A tryptophan on a β-strand, with hydrophobic neighbors beside it and charged loops around it, is the most distinctive residue of this site on a bacterial MoaF-like domain-containing protein. The binder is a helical miniprotein of 94 residues. Nothing here comes from a binding experiment: every structure and outcome is a prediction.

Target sequence: MFKYNGKAIVVDYENGYLFQIDYLSDSELKFTSLKERTDGGPMTETETYFYKELADDIFFVNWVEEAGVVVSQILDFNKMEVDTFMTWDQEAARGGRGHLVNHGVIRFPE

Starting binder: SEEREELLEAAREGLEEVGEEIKRVFKELPGVSKKIVYNAYLSLLAAVQEPTEEAVENARSGYEKVQDEVGSDEVEDLIEAMEDVYEIALELAQ

Folding the sequences together gives this model.
């Protein structure tokens, strides 16, 4: 069972993205942007997520969004940090996929 | 360097302008066009964050797809804003 099932976190990324993530079950999460989205992405979406505990309180969490964005996160609750790899459709890119990496901090919502 | 920091600040301001243009037009776009615009934005963001030759070329391809497949008078300003960010990313990649 995912340790944070029934809980929420806020991920505050260095590139300015700010999301709350609610873990609704062992297999579903909902992200919600805490800022207005001006990139064309959705303010909120429920995802099927896949996880593995890599070490004590360090999780590898993955999902595919409706728009085809793939998100892979390392959540380190010991350091309260997140590292994220994100991909999207980009015909000109290697393998037809654009990507970025993003580092951020985790906190628990008030 | 000071010159690089100025380019990074200009790129972040350019992405904000792209965001304002997206906001102005987004409700009028069909769903396929919304995805094309979103992917173009992400490619620009990636190029600003890590301005490699590949990322910059991907960003160019992204906004050119907006021009080619969405292209209308309504998105003219959006495309110009995206091109401006691309040009800054190209400078960063040198």
């Amino acid at each position: 069972m995912f340790k944070y099932n029934g809980k929420a976190i806020v991920v505050d990324y260095e590139n300015g993205y700010l999301f709350q993530i609610d873990y609704l079950s062992d297999s579903e999460l909902k992200f919600t942007s805490l800022k207005e989205r001006t990139d064309g992405g959705p303010m909120t979406e429920t995802e099927t997520y896949f996880y593995k505990e890599l070490a004590d309180d360090i999780f590898f969490v993955n999902w595919v969004e409706e728009a085809g964005v793939v998100v892979s996160q390392i959540l380190d609750f010991n350091k309260m940090e997140v590292d994220t790899f994100m991909t999207w459709d980009q015909e000109a890119a290697r393998g037809g996929r654009g990507h970025l990496v993003n580092h951020g901090v985790i906190r628990f919502p008030e | 360097s000071e010159e690089r920091e100025e380019l990074l600040e200009a790129a972040r301001e350019g992405l904000e302008e792209v965001g304002e243009e997206i906001k102005r037009v987004f409700k009028e776009l069909p769903g396929v066009s919304k995805k094309i615009v979103y992917n173009a934005y992400l490619s620009l963001l990636a190029a600003v964050q890590e301005p490699t030759e590949e990322a910059v070329e991907n960003a160019r391809s992204g906004y050119e797809k907006v021009q080619d497949e969405v292209g209308s008078d309504e998105v003219e300003d959006l495309i110009e804003a995206m091109e401006d960010v691309y040009e800054i990313a190209l400078e960063l990649a040198q």

The binder's second helix lies across that tryptophan, the target's Trp88. Its first helix meets the target loop from Glu36 to Gly40, and its third reaches the loop around Gln90. Each round edits the reference, meaning the best design so far. Edited residues always belong to the binder, and the partners they contact belong to the target.

The first round, K35F, replaces a second-helix lysine that forms a salt bridge with Asp89. The predicted loss is large. The phenylalanine rests against Glu66 and Ala67 instead, and new hydrogen bonds elsewhere do not compensate. An aromatic ring seems a poor substitute for a charge on this acidic edge.

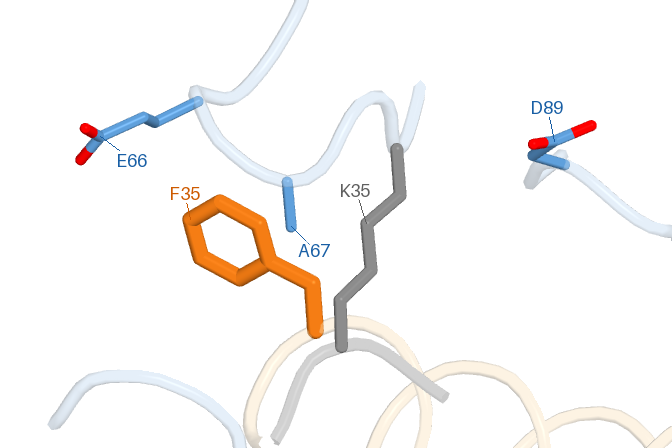
K35F, with the old side chain in gray, the new one in orange, and the target's Glu66, Ala67 and Asp89 in blue. These views use one predicted model apiece and draw its polar contacts as dashes; the discussion ignores those that don't recur across predictions.

L42Y changes a leucine in the middle of the same helix, lying against Met86 and Trp88. Predicted binding is reduced. The tyrosine keeps both partners and hydrogen-bonds to Asp39, but the binder's Tyr38 loses hold of Arg37, Gly40 and Gly41. The larger ring may crowd its neighbor away from the loop.

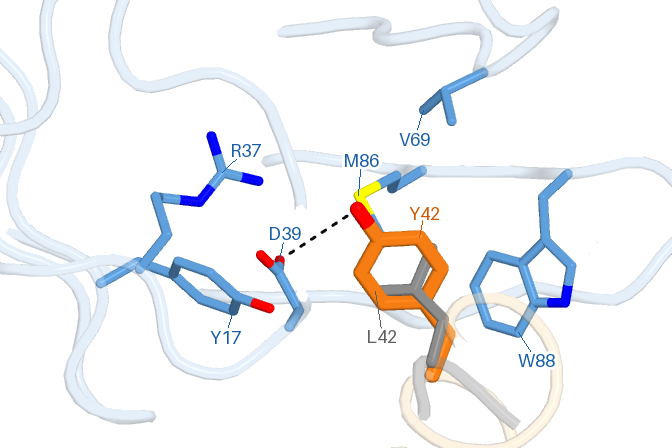
L42Y among the target's Asp39, Met86 and Trp88.

Y38R replaces that neighbor, which hydrogen-bonds to Arg37 and covers Asp39, Gly40, Gly41, Ala67 and Val69. The edit is favored by the calculation and enters the reference. Arginine touches less of the target, keeping Gly41, but forms a salt bridge with Glu65. That pairing apparently outweighs the like charge of the target's nearby Arg37.

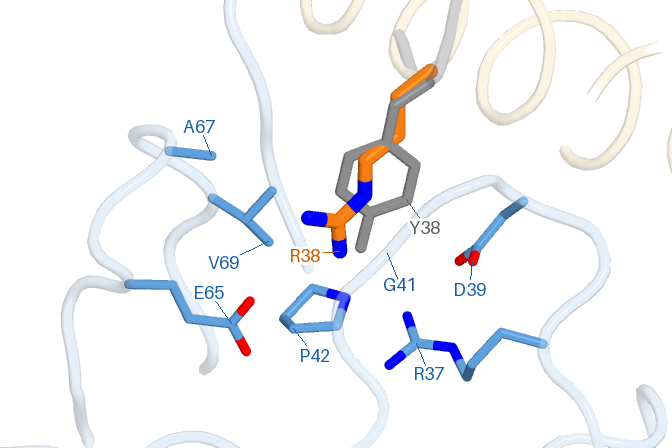
Y38R with the target's Arg37, Gly41 and Glu65.

E54K reverses the charge of a third-helix glutamate that only grazes Arg94. Predicted binding is essentially unchanged, and the reference stands. The lysine finds no lasting partner, so this position probably faces mostly solvent.

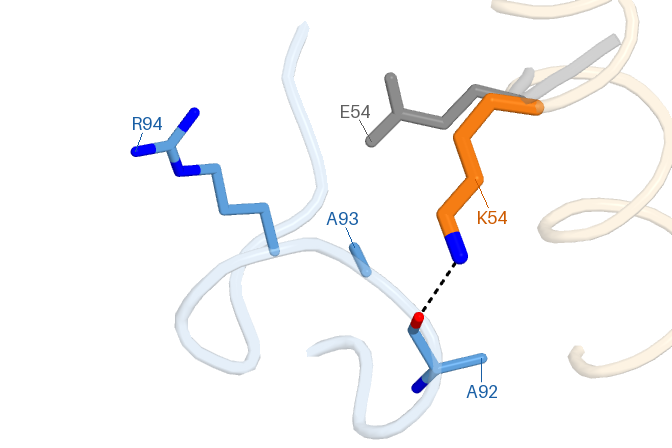
E54K near the target's Ala92, Ala93 and Arg94.

L45R puts a charge where a second-helix leucine sits against Tyr17 and Leu100. It is expected to hurt badly. The arginine keeps Tyr17 and hydrogen-bonds to the backbone of Asn15, but leaves Leu100, while the binder's Gln49 loses its own bond to Asn15. A charged group likely suits this hydrophobic patch poorly.

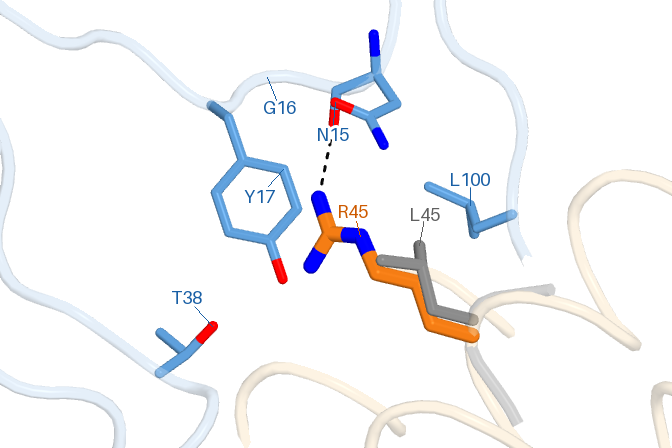
L45R with the target's Asn15, Tyr17 and Leu100.

Next, L45E places the opposite charge on that patch, alongside K23R, at a first-helix lysine salt-bridged to Glu36. The pair is disfavored by the calculation. Arg23 preserves the bridge and reaches the backbone of Arg37, and Glu45 hydrogen-bonds to Asn15 and Tyr17, but the binder's Ser43 loses its bonds to Trp88 and Gln90. Given L45R, the glutamate is the likelier cause, though it is not isolated.

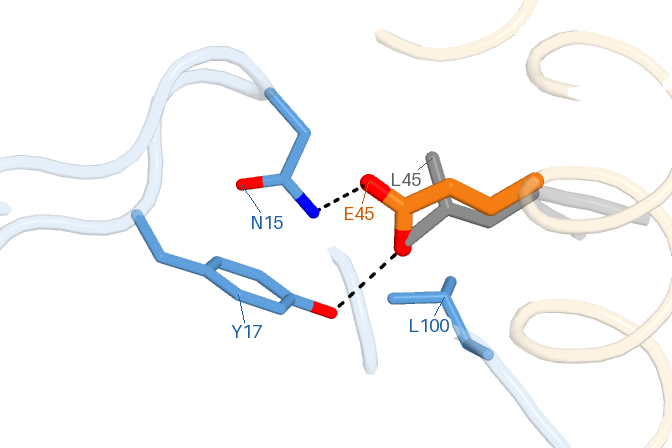
L45E with the target's Asn15, Tyr17 and Leu100.

G19Y enlarges a first-helix glycine that skims Thr38, while N58S shortens a third-helix asparagine that touches Ala93 and bonds through its backbone to Gln90. Together they are predicted to be very damaging. Ser58 keeps the backbone bond but leaves Ala93. Tyr19 spreads over Glu36, Arg37 and Thr38, while the binder's Ile22 and Lys23 lose packing on that loop. The ring may wedge the helix away, although either edit could be responsible.

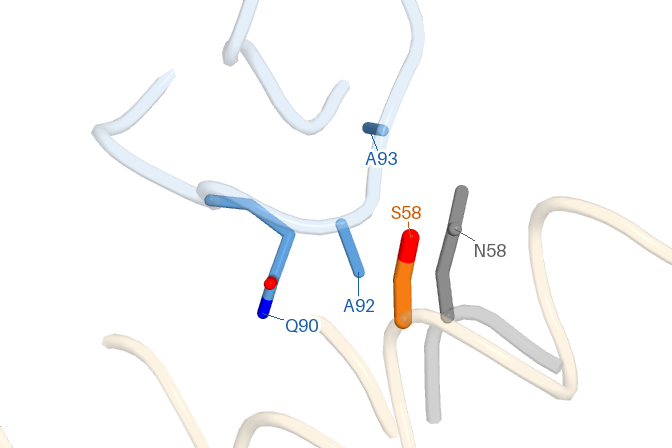
N58S beside the target's Gln90, Ala92 and Ala93.

S43F replaces the second-helix serine that hydrogen-bonds to Trp88 and Gln90, and E54D shortens the glutamate near Arg94. The result is a large predicted loss. The binder can no longer be placed reliably, so there are no new contacts to read. Phenylalanine cannot make the serine's side-chain bonds and may simply be too big.

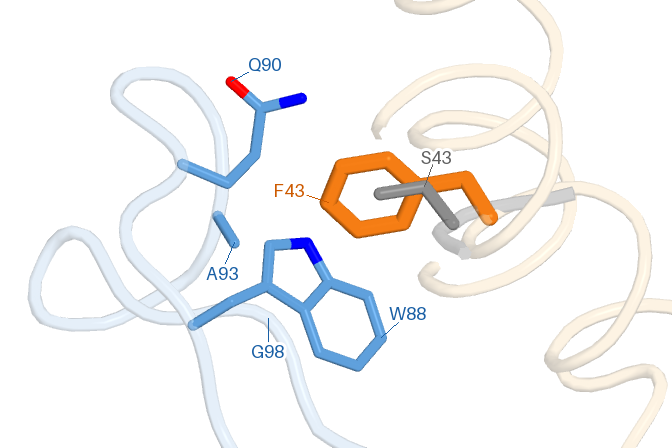
S43F with the target's Trp88 and Gln90.

L42A, L45F and A46L redistribute bulk along the second helix, where Leu42 and Ala46 meet Trp88 and Leu45 meets Tyr17 and Leu100. The calculation strongly disfavors the set. Again the docking is uncertain, and no single edit can be blamed. All three remain hydrophobic, which suggests that shape matters here too.

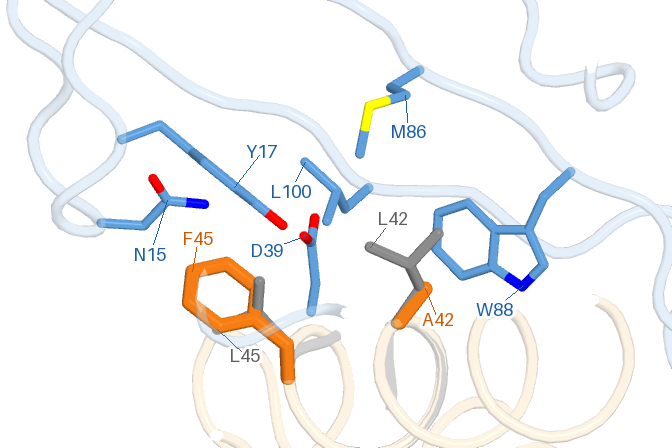
L45F and L42A laid onto the earlier design's pose, with the target's Tyr17, Met86, Trp88 and Leu100.

K23I removes the salt bridge to Glu36, F26I replaces a first-helix ring resting on Gly40, and S61A trims a third-helix serine at the fringe of Ala92. This combination is predicted to be advantageous, and all three edits are carried forward. Ile23 lies against Glu36 and Thr38, Ile26 still covers Gly40, and Ala61 stays peripheral. The binder's Ile22 gains Thr38 as its Tyr41 lets go of it, and its Arg38 adds a salt bridge to Asp39. The loop may seat better against compact side chains, but the credit belongs to the group.

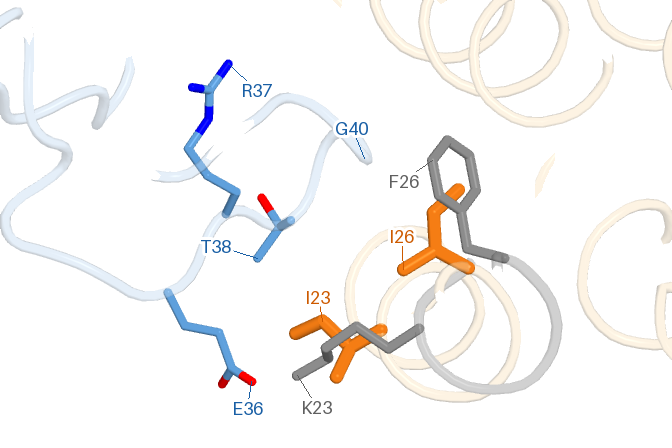
K23I and F26I along the target's Glu36, Arg37, Thr38 and Gly40.

Y41H shrinks a second-helix tyrosine that leans on Asp39. Predicted binding is sharply reduced. Histidine still touches Asp39, but the binder's Ala46 parts from Trp88. The larger ring may help set the helix's position, though the local contacts do not explain so large a loss.

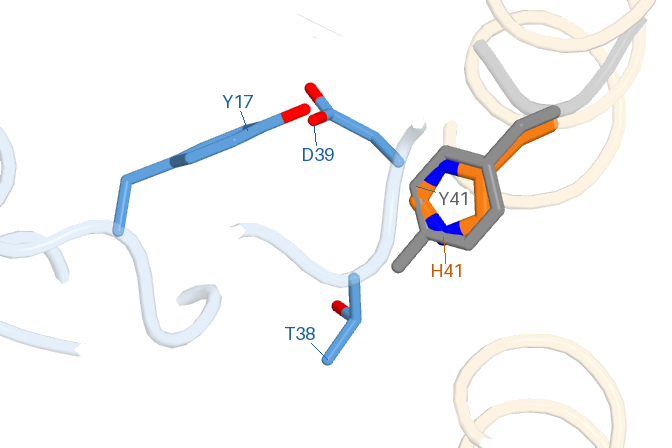
Y41H with the target's Tyr17, Thr38 and Asp39.

L45N swaps the leucine on Tyr17 and Leu100 for a neutral polar residue of similar size. It is predicted to be highly damaging. Asparagine only brushes Asn15 and Leu100, while the binder's Ala46 loses Trp88 and its Gln49 loses the bond to Asn15. So the trouble at this position probably goes beyond charge, to the loss of a well-fitted nonpolar surface.

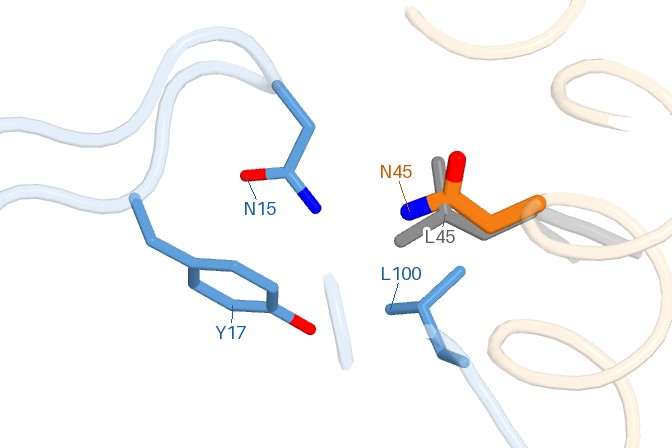
L45N with the target's Asn15, Tyr17 and Leu100.

I23L alters the contact with Glu36 and Thr38, N39Q lengthens a second-helix asparagine that lies on Trp88 and bonds to the backbone of Asp89, and L42E replaces the leucine on Met86 and Trp88. The predicted loss is severe. No dependable binding arrangement emerges. Burying a carboxylate against methionine and tryptophan is the obvious suspect, but the other edits may contribute.

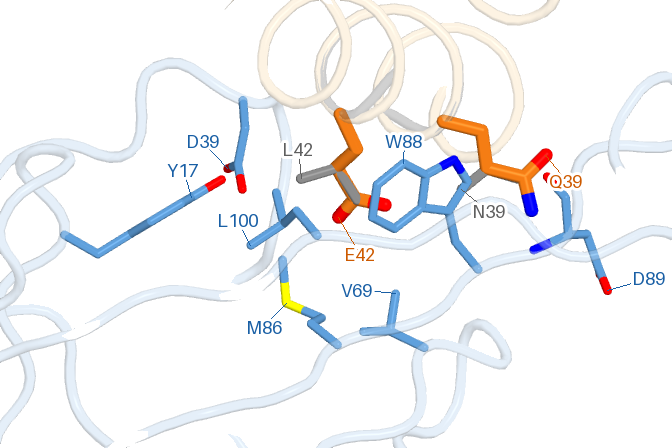
L42E and N39Q laid onto the earlier design's pose, with the target's Met86, Trp88 and Asp89.

I22F enlarges the first-helix isoleucine on Thr38 and Asp39, and G62A adds a methyl to a third-helix glycine at the edge of Gln90. The pair is expected to hurt considerably. Ala62 remains marginal, while Phe22 shifts to Asp39 and Gly40. The binder's Arg38 loses its bridge to Glu65, and its Ser43 and Ala46 lose contacts with Trp88, as though the helices were displaced.

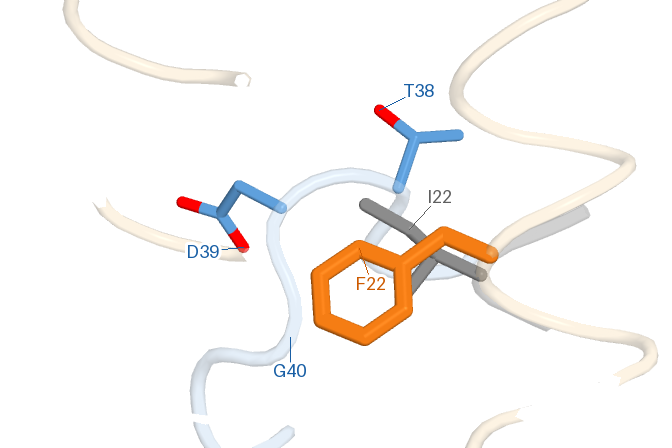
I22F, from the round with G62A, beside the target's Thr38, Asp39 and Gly40.

I22F is then paired with A81E, at a fourth-helix alanine away from the target. Predicted binding again falls steeply. Glu81 finds no partner, Phe22 shifts as before, and the binder's Arg38 loses its bridges to Asp39 and Glu65. The repeated pattern points toward the phenylalanine, without proving it.

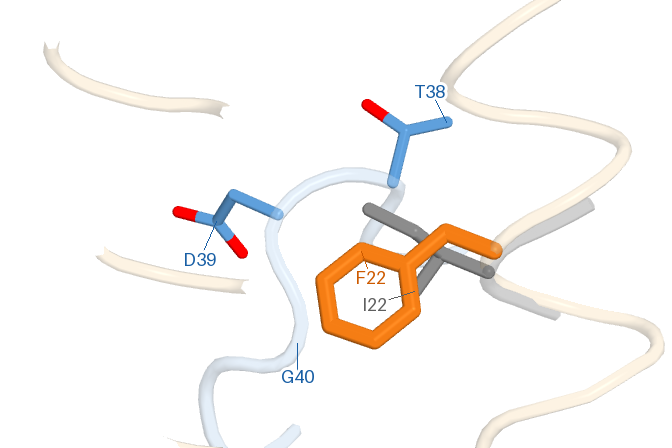
I22F, from the round with A81E, beside the target's Thr38, Asp39 and Gly40.

G31K, in the second helix, and A89L, in the fourth, change binder residues that have no steady hold on the target. They bring a predicted gain, and both join the reference. Lys31 forms a salt bridge with Glu66, and the binder's Tyr41 regains its hydrogen bond to Thr38. Leu89 stays off the interface. The new charge pair is the natural explanation, though an effect on the binder's fold cannot be excluded.

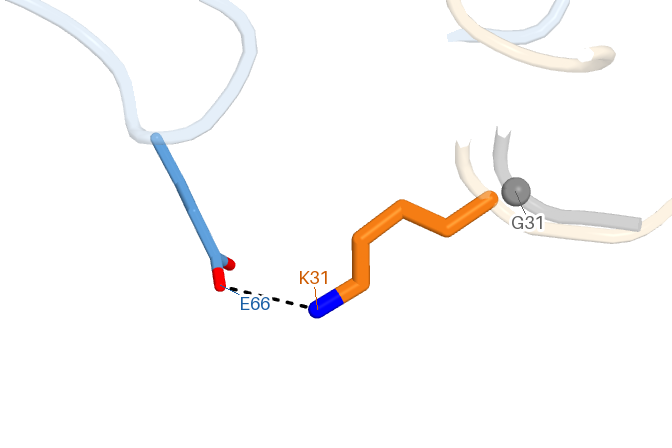
G31K with the target's Glu66.

Y41L replaces the tyrosine that now bonds to Thr38 and rests on Thr38 and Asp39. It comes with L7S and D68E, in the first and third helices, both clear of the target. The set is heavily disfavored by the calculation. Leu41 keeps only Asp39, and the binder's Ile22, Ile23 and Arg38 each lose some packing on that loop. As with histidine, a smaller residue may support the loop less well, although Ser7 could also weaken the bundle.

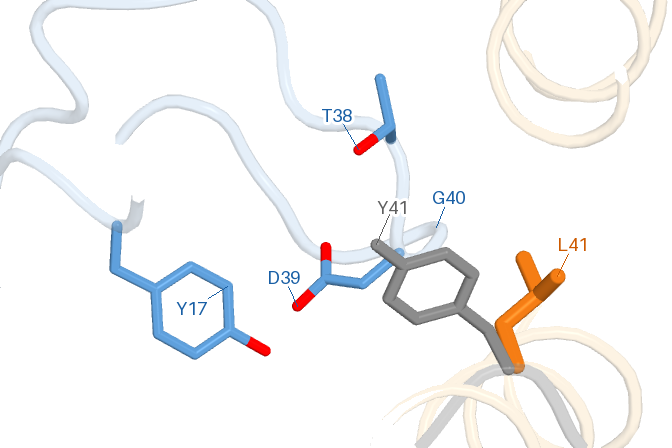
Y41L with the target's Thr38, Asp39 and Gly40.

I22F returns at the contact with Thr38 and Asp39, joined by N39S, at the asparagine engaging Trp88 and Asp89, and L45Q, at the leucine on Tyr17 and Leu100. Predicted binding is reduced. Ser39 keeps the bond to Asp89 but leaves Trp88, while Gln45 retains both partners and hydrogen-bonds to Tyr17. Phe22 again moves toward Gly40, and the binder's Lys31 and Arg38 lose their salt bridges, which may account for the decline.

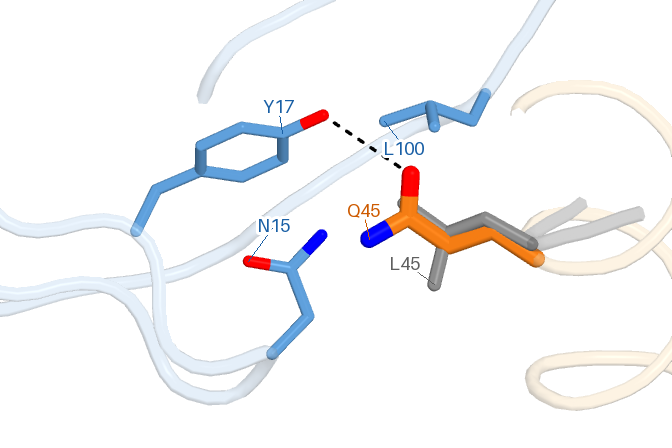
L45Q with the target's Asn15, Tyr17 and Leu100.

E54D, this time alone, shortens the glutamate that grazes Arg94. It is predicted to be tolerated, with no real change, and is not kept. Aspartate makes no lasting contact. This suggests that S43F drove the loss when the two were combined, albeit on an earlier reference.

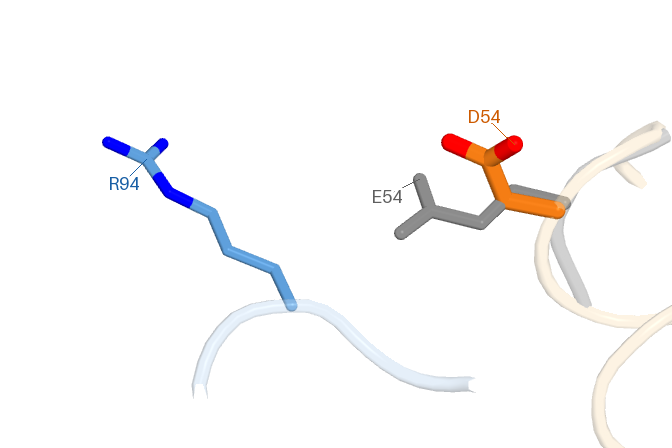
E54D near the target's Arg94.

The best design carries K23I, F26I, G31K, Y38R, S61A and A89L. It is strongly favored over the start by the calculation, and its interface is modelled with confidence.

Final binder: SEEREELLEAAREGLEEVGEEIIRVIKELPKVSKKIVRNAYLSLLAAVQEPTEEAVENARAGYEKVQDEVGSDEVEDLIEAMEDVYEILLELAQ

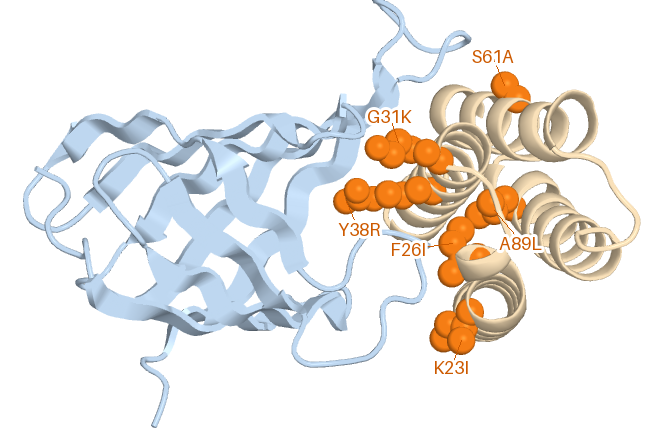
The final complex, with the target in pale blue, the binder in pale orange, and side chains that differ from the start as orange spheres.

The predictions favor a closely fitted center, with binder Leu42 and Ala46 on the target's Trp88, and binder Leu45 on its Tyr17 and Leu100. Around these, the binder's Asn39, Ser43, Gln49 and Asn58 supply hydrogen bonds. For the target's acidic rim, they favor positive side chains: Lys31 for Glu66, Lys35 for Asp89, and Arg38 for Asp39 and Glu65. Along its Glu36 to Gly40 loop, they favor isoleucines at binder positions 22, 23 and 26, backed by Tyr41.

They weigh against polar or charged residues at binder position 45, a tyrosine at 42, smaller residues at 41, losing the lysine at 35, and probably aromatic bulk at 22 or 43. Position 54 appears indifferent to the charges tried. A new hydrogen bond is rarely predicted to pay when it comes at the cost of the existing fit.